# Designing a minibinder for CheW

The target is the purine-binding chemotaxis protein CheW from Pseudobutyrivibrio.

Target sequence: MSNLVVSNSNAGNEKQYIIFKLNEELYGIDIMKINTIIMMPEITDVPLSPDYVEGMISLRGNVIPIINLHKRFNYGDDNITNNSRIIVFNHTEDDQIGIIVDSVNEVTVIADENIELPSPFVKKEDSFISGVGKQDENLISILDVDLLVDEDILAEKIA

Starting binder: NEEEEEEDESLKLLAIIVIVYAVKQGASEDEIEDLIDALVEKLLKLTDMSEEDLRKKFEEAYKKALAYEAKNQ

Computed backbone of the complex, before any changes:
Amino acid sequence: MSNLVVSNSNAGNEKQYIIFKLNEELYGIDIMKINTIIMMPEITDVPLSPDYVEGMISLRGNVIPIINLHKRFNYGDDNITNNSRIIVFNHTEDDQIGIIVDSVNEVTVIADENIELPSPFVKKEDSFISGVGKQDENLISILDVDLLVDEDILAEKIA
Amino acid sequence: NEEEEEEDESLKLLAIIVIVYAVKQGASEDEIEDLIDALVEKLLKLTDMSEEDLRKKFEEAYKKALAYEAKNQ
């Protein structure tokens, strides 16, 4: 490892992740991205939206789009239960997005050295995984929440 | 108290997701107007924003989506 030019970075050698389940598989989100985690509210449907957008909610006056991760990952039917949660995260700058997950497990620490890069293989059903971490015998897919909305929809924010 | 007229970036993001997607799917101007009407009706029930402010947000997203499409056709 010869790329330790991290003189002014606030990143340590490890980060905390919120661990959640989707179809019995473990995923992690950098805890610094998380705004809050809430119980399943009524979700207001949004017509003519991408399939993976379940709808919207109002949280403290903020209108937050809600992504159904089963649909986004093409996992077929979701099973919303009493264990289901919405994780609300800050999506670039001050935007907020919520995701529906099957359950929220714990917060864990994963050293950067224990995170391997995923293999790129699909361009437009795009991998949303920035890395795969190890915790004991478990593999944890690190979700890059900034990739959940299609880039070509967000392109006007760049222009 | 009207400091909420430019409420949150998350409404802007919602507007971008819905309107830009509809334009990319080929929605006509009439279909966009119907979409905005439906969204405003729902959001009047969810927020304290005025109809005027809500429509402004969605119409701004529509203008941006049209401008982007014109450049990339």
């Amino acid at each position: 490892m010869s790329n330790l030019v991290v003189s002014n970075s606030n990143a340590g050698n490890e980060k905390q992740y919120i661990i959640f389940k989707l179809n019995e598989e473990l995923y992690g989100i950098d805890i610094m991205k998380i705004n809050t985690i809430i119980m399943m509210p009524e979700i207001t449907d949004v017509p003519l939206s991408p399939d993976y957008v379940e709808g919207m909610i109002s949280l403290r006056g903020n209108v937050i789009p809600i992504i159904n991760l089963h649909k986004r990952f093409n996992y077929g039917d979701d099973n919303i239960t009493n264990n289901s949660r919405i994780i609300v995260f800050n999506h670039t700058e001050d935007d907020q997005i919520g995701i529906i997950v099957d359950s929220v497990n714990e917060v864990t620490v994963i050293a950067d050295e224990n995170i391997e890069l995923p293999s790129p293989f699909v361009k437009k059903e795009d991998s949303f995984i920035s890395g795969v971490g190890k915790q004991d015998e478990n593999l944890i897919s690190i979700l890059d929440v900034d990739l959940l909305v299609d880039e070509d929809i967000l392109a006007e924010k760049i222009a | 108290n009207e400091e909420e007229e430019e409420e949150d970036e998350s409404l802007k993001l919602l507007a971008i997701i819905v309107i830009v997607y509809a334009v990319k799917q080929g929605a006509s101007e009439d279909e966009i107007e119907d979409l905005i009407d439906a969204l405003v009706e729902k959001l009047l029930k969810l927020t304290d924003m005025s109809e005027e402010d809500l429509r402004k947000k969605f119409e701004e997203a529509y203008k941006k989506a049209l401008a982007y499409e014109a450049k990339n056709q």

All structures and effects described here come from computation, and none from experiment.

## Round 1: E7D + K24W + L43M

Problem: What do two mutations in binder helix 1 and one in helix 2 do?

Solution: They are predicted to diminish binding sharply, leaving no reliable bound structure. Tryptophan cannot keep K24's salt bridge to target D152, and methionine alters a contact with target M56 and V63. Either could matter. The starting binder remains the running best.

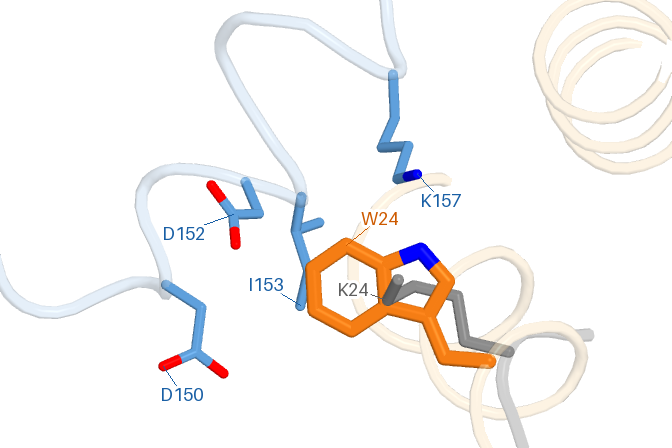
K24W near target D150, D152 and I153, with the old side chain gray, the new one orange and target residues blue. Here and below, any dashes link polar atoms that lie close in one sampled model; the discussion ignores those that don't recur across predictions.

## Round 2: L43Y + Y68R

Problem: How does the binder fare with tyrosine in helix 2 and arginine in helix 3?

Solution: Predicted affinity decreases greatly, and the binder's placement becomes uncertain. L43 normally meets target M56 and V63, while Y68 meets target A155. Both newcomers may suit these nonpolar partners poorly, so they are dropped.

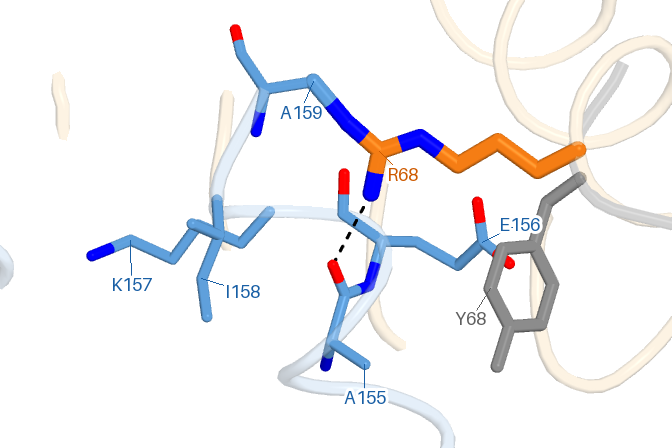
Y68R near target A155, E156 and K157.

## Round 3: I17L + A22L + Y68W

Problem: What follows from new hydrophobic side chains in helices 1 and 3?

Solution: The model finds binding far less likely. Binder residue 17 trades target P50 for I153, L22 leans more fully on target L48, and W68 moves from target A155 to D152 and E156. Binder Y21 loses target L48 and I153, suggesting disturbed packing. None is kept.

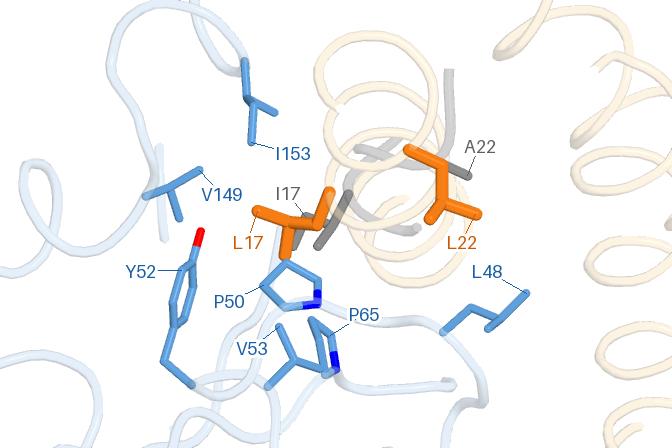
I17L and A22L among target L48, P50, P65, V149 and I153.

## Round 4: E7I + L46A

Problem: What happens when helix 1 gains a hydrophobic residue and helix 2 loses bulk?

Solution: Predicted affinity decreases steeply, and the pair is discarded. I7 gains contact with target G61 and N62. However, A46 only grazes target M56 and S58, giving up leucine's packing against T44 and M56 and the backbone hydrogen bond to S58. That loss plausibly outweighs the gain.

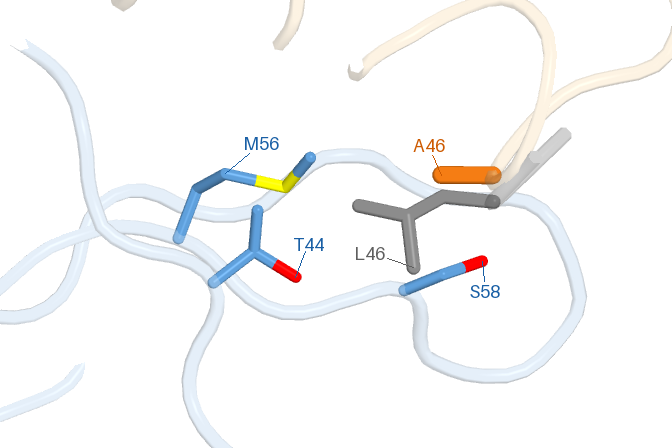
L46A beside target T44, M56 and S58.

## Round 5: E9K + L11Y + Y68F

Problem: How do a charge reversal in helix 1 and two aromatic substitutions affect binding?

Solution: Together they are predicted to diminish it greatly. K9 removes a likely repulsion with target D95, Y11 still meets target V63, and F68 adds target E156 to its A155 contact. These contacts do not explain the decline. The running best stands.

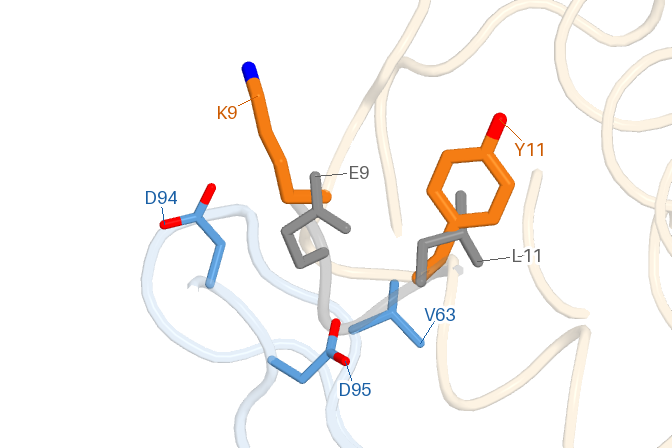
E9K and L11Y near target V63, D94 and D95.

## Round 6: I16W + K42N

Problem: What comes of enlarging binder residue 16 in helix 1 and neutralizing 42 in helix 2?

Solution: Binding is much less likely, by the model, which finds no dependable arrangement. Asparagine cannot form K42's salt bridge to target D45, and tryptophan may crowd the spot beside target K157. Neither is retained.

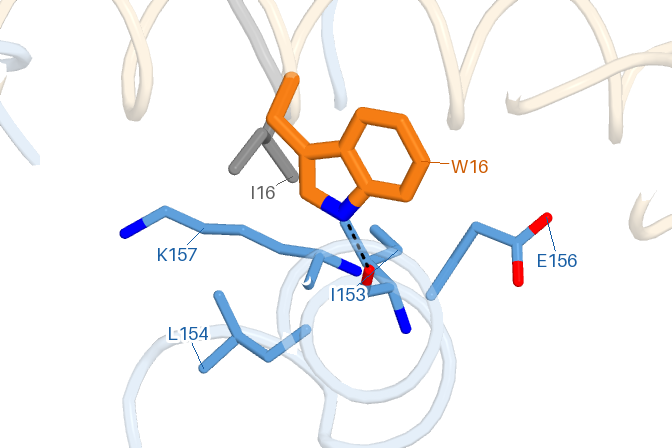
I16W near target I153, E156 and K157.

## Round 7: L13Y + V20L + K42L

Problem: What if two helix 1 residues grow and a helix 2 lysine becomes leucine?

Solution: Predicted affinity decreases drastically, with no trustworthy complex. Binder L13 ordinarily lies against target D95 and I97, and V20 against target I153, where larger replacements may not fit. The bridge to target D45 is again impossible. All are dropped.

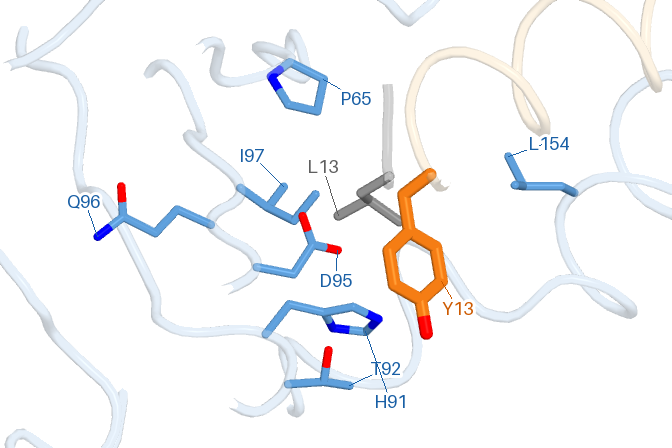
L13Y near target P65, D95 and I97.

## Round 8: E7K + I16L + L35N

Problem: How do two helix 1 mutations combine with a polar residue in helix 2?

Solution: The set is predicted to diminish binding and is rejected. K7 reaches target G61 and N62, and L16 adds target E156. N35 still meets target P47 and L48, but its amide may suit them poorly. Binder L11, L14 and V18 each lose a hydrophobic contact.

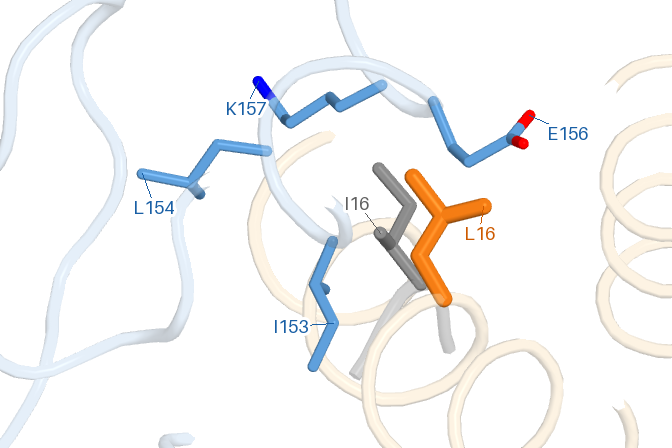
I16L beside target I153, E156 and K157.

## Round 9: I16H + L35F + L39I

Problem: What do histidine in helix 1 and two hydrophobic swaps in helix 2 bring?

Solution: Predicted affinity is essentially unchanged. H16 hydrogen-bonds to the target backbone at I153 and K157, F35 adds target V46, and I39 meets target V46 and M56. Losses elsewhere, including binder I17's contact with target P65, may offset these gains. The starting binder remains the running best.

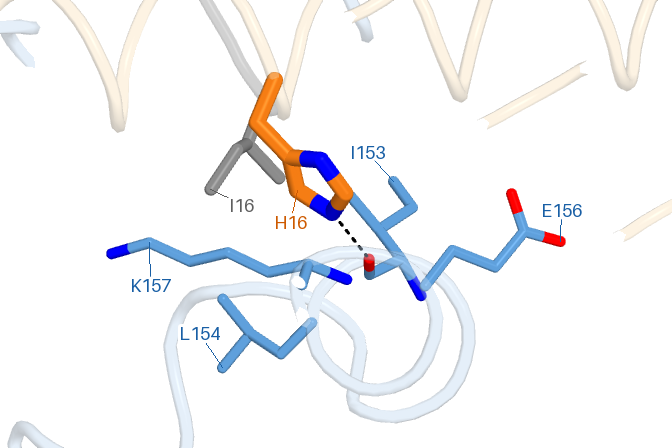
I16H beside target I153, E156 and K157.

## Round 10: E6R + A22Q

Problem: What is the effect of arginine and glutamine in helix 1?

Solution: The pair is predicted to boost binding and becomes the running best. Whereas A22 hardly reaches target L48, Q22 rests against it and hydrogen-bonds to its backbone, which leucine's side chain in round 3 cannot do. Binder residue 6 has no consistent partner before or after, so Q22 is the likelier contributor, though it is not tested alone.

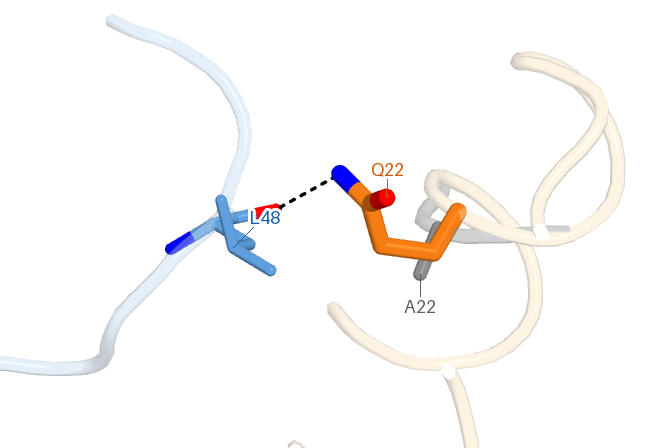
A22Q beside target L48.

## Round 11: E7K + I16L + Y21H

Problem: How does the new running best respond to these helix 1 mutations?

Solution: Predicted affinity increases, and all three carry forward. K7 engages target G61 and N62, while L16 leaves target K157 and only brushes I153. The smaller H21 keeps target S49 and P50 but releases L48 and I153, so the contacts give no simple explanation. E7K + I16L also appears in round 8, suggesting that its value depends on the accompanying mutations.

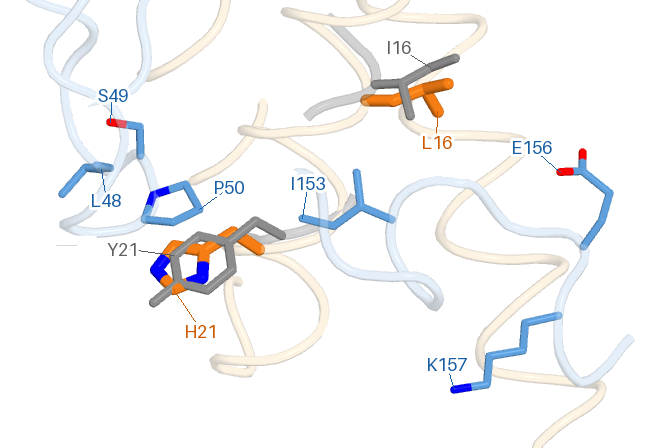
Y21H and I16L near target S49, P50, I153 and K157.

## Round 12: L14H + V20L

Problem: What happens with histidine and a longer aliphatic residue in helix 1?

Solution: By the model, the design is far less likely to bind and has no convincing placement. Binder L14 sits among target V46, M56 and P65, a nonpolar patch that probably disfavors histidine. V20L, beside target I153, is also suspect after round 7. Both are discarded.

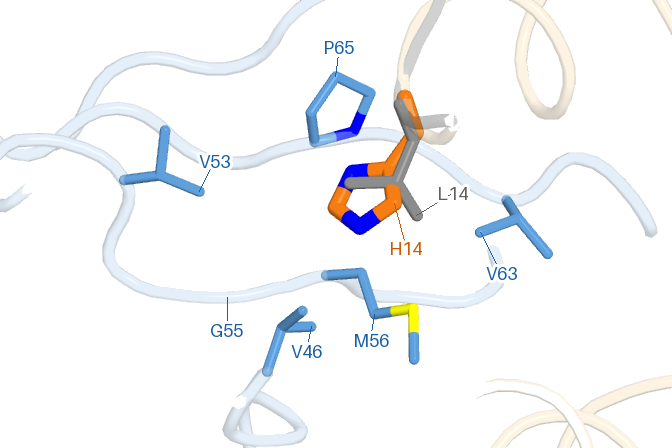
L14H among target V46, M56 and P65.

## Round 13: R6K + T47S

Problem: Do conservative swaps in helix 1 and a binder loop matter?

Solution: Predicted affinity holds about steady. Before and after, binder residue 6 only skims target D94 and residue 47 only skims target V63, so little is probably at stake. The running best is unchanged.

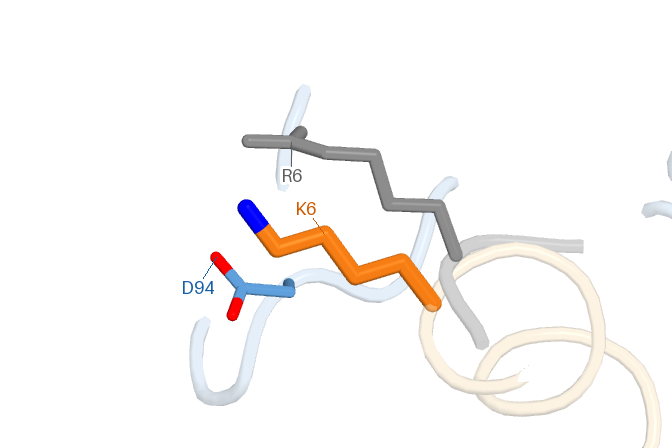
R6K near target D94.

## Round 14: E9R + I17Y + H21T

Problem: What results from changing charge and size along helix 1?

Solution: These mutations are predicted to diminish binding severely and are dropped. R9 forms a salt bridge with target D94, but Y17 exchanges target P50 and P65 for Y52 and V53, and T21 loses target S49. Binder S10 also loses its hydrogen bond to target Q96's backbone. The bulky tyrosine may displace the helix.

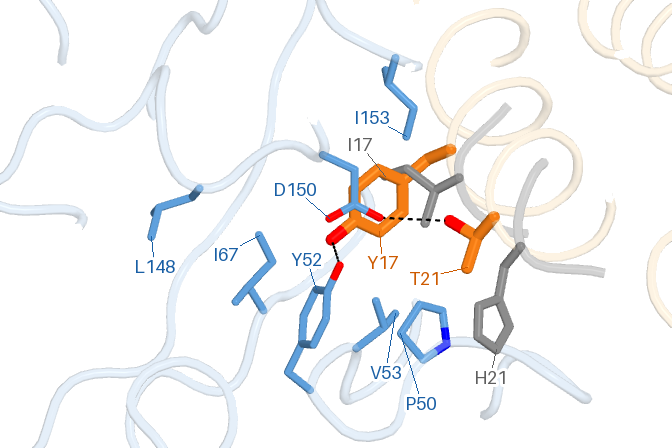
I17Y and H21T near target P50, Y52, V53 and I153.

## Round 15: K7R + K42A

Problem: What follows from replacing a lysine in each of helices 1 and 2?

Solution: Predicted affinity decreases, so both lysines stay. R7 preserves the contacts with target G61 and N62. A42 loses the salt bridge to target D45 and most packing against T44, P47 and M56, making it the more probable cause.

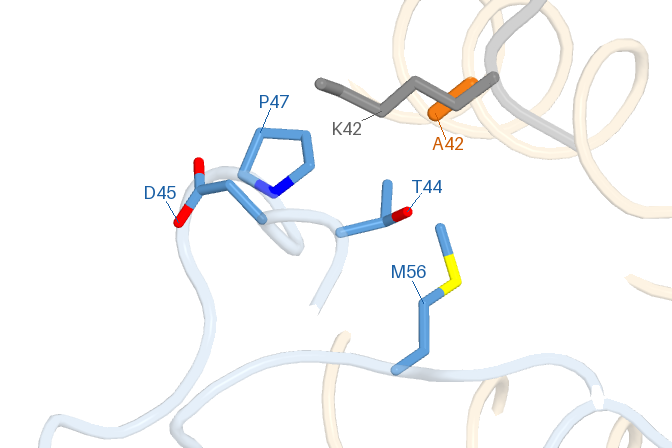
K42A near target T44, D45, P47 and M56.

## Round 16: R6Y + L14M + L35R

Problem: How do two helix 1 substitutions fare alongside a new charge in helix 2?

Solution: Binding becomes much less likely in the model, and no credible complex emerges. R35 brings charge to a position facing nonpolar target P47 and L48, while M14 may fit target V46, M56 and P65 less well than leucine. The set is rejected.

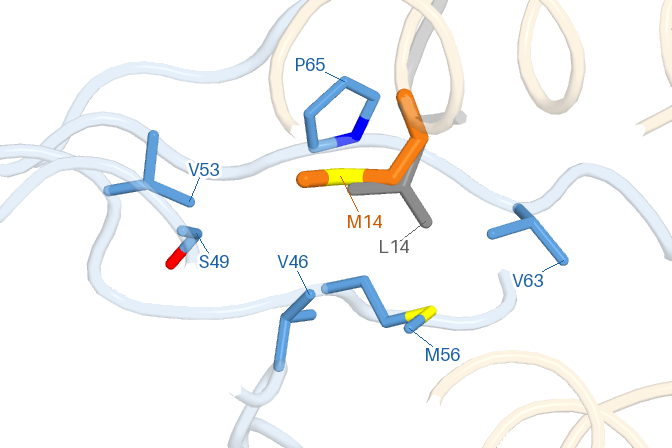
L14M among target V46, M56 and P65.

## Round 17: H21E + L46T

Problem: What do an acid in helix 1 and threonine in helix 2 do?

Solution: Predicted affinity decreases markedly, and neither is kept. E21 loses target S49. T46 retains target M56 but loses T44 and the backbone hydrogen bond to S58. New salt bridges to target K157 and D150 apparently cannot compensate.

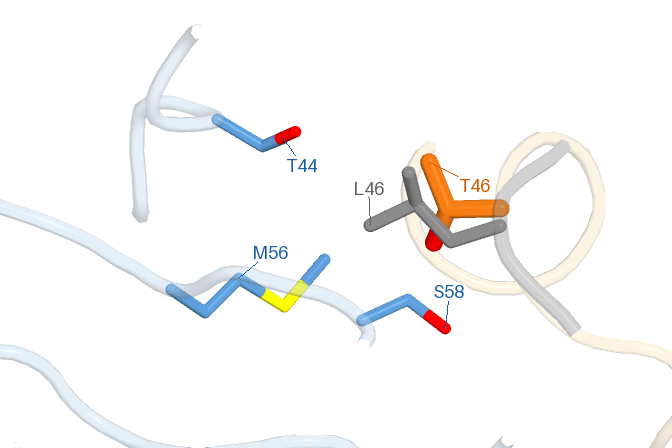
L46T near target T44, M56 and S58.

## Round 18: L16F + H21E + Y68R

Problem: What happens when phenylalanine and glutamate in helix 1 join arginine in helix 3?

Solution: The combination is predicted to diminish binding greatly and is discarded. F16 meets target I153 and E156, and R68 gives up target A155 for salt bridges with D150 and D152. E21 again loses target S49, and binder I17 loses target P65. Lost packing may outweigh the new charge pairs.

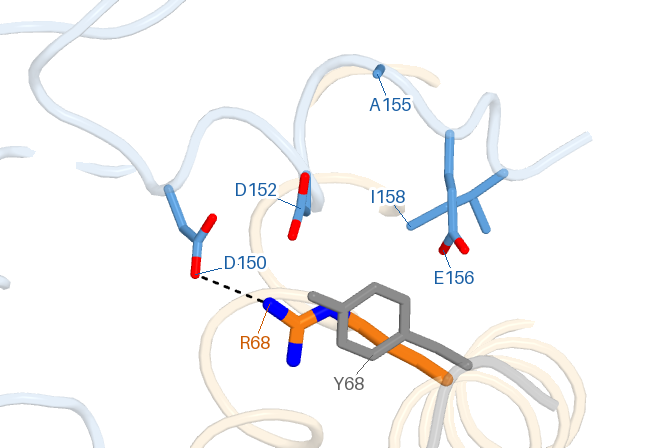
Y68R near target D150, D152 and A155.

## What the predictions favor

The best design overall comes from round 11 and carries E6R + E7K + I16L + Y21H + A22Q. It is predicted to bind better than the starting binder, with a confidently modelled interface.

Final binder: NEEEERKDESLKLLALIVIVHQVKQGASEDEIEDLIDALVEKLLKLTDMSEEDLRKKFEEAYKKALAYEAKNQ

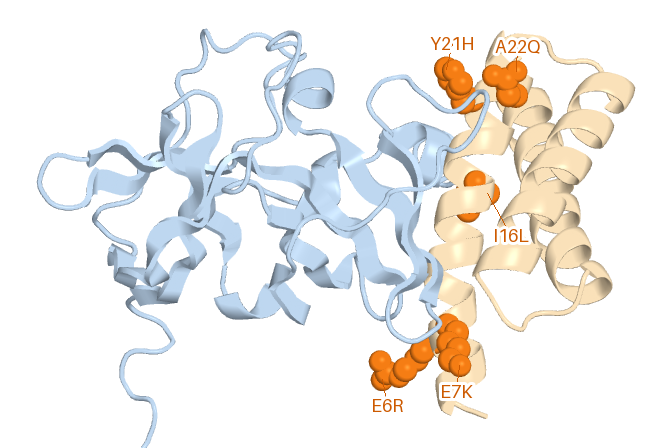
The final complex, with the target pale blue, the binder pale orange and side chains that differ from the start as orange spheres.

Because mutations always come in groups, preferences at single positions remain inferences. The predictions favor an aliphatic center: binder L11, L13, L14, I17, V18 and V20 in helix 1 cover target V46, P50, M56, V63, P65, I97, V149 and I153. In helix 2, binder L35, L39, L43 and L46 cover target T44 to L48, M56 and V63. Shape seems important, since every design altering binder position 14, 17, 20, 43 or 46 fares far worse in the model.

Around this center, the predictions favor binder lysines at 24 and 42 for target D152 and D45, and a hydrogen-bonding glutamine at 22 for the backbone of target L48. Binder K7 beside target G61 and N62, H21 against S49 and P50, and Y68 near A155 complete the favored interface.

The predictions argue against shrinking binder L46, removing K42's charge, placing polar residues at 14 or 35, putting an acid at 21, and gaining salt bridges at the expense of hydrophobic packing.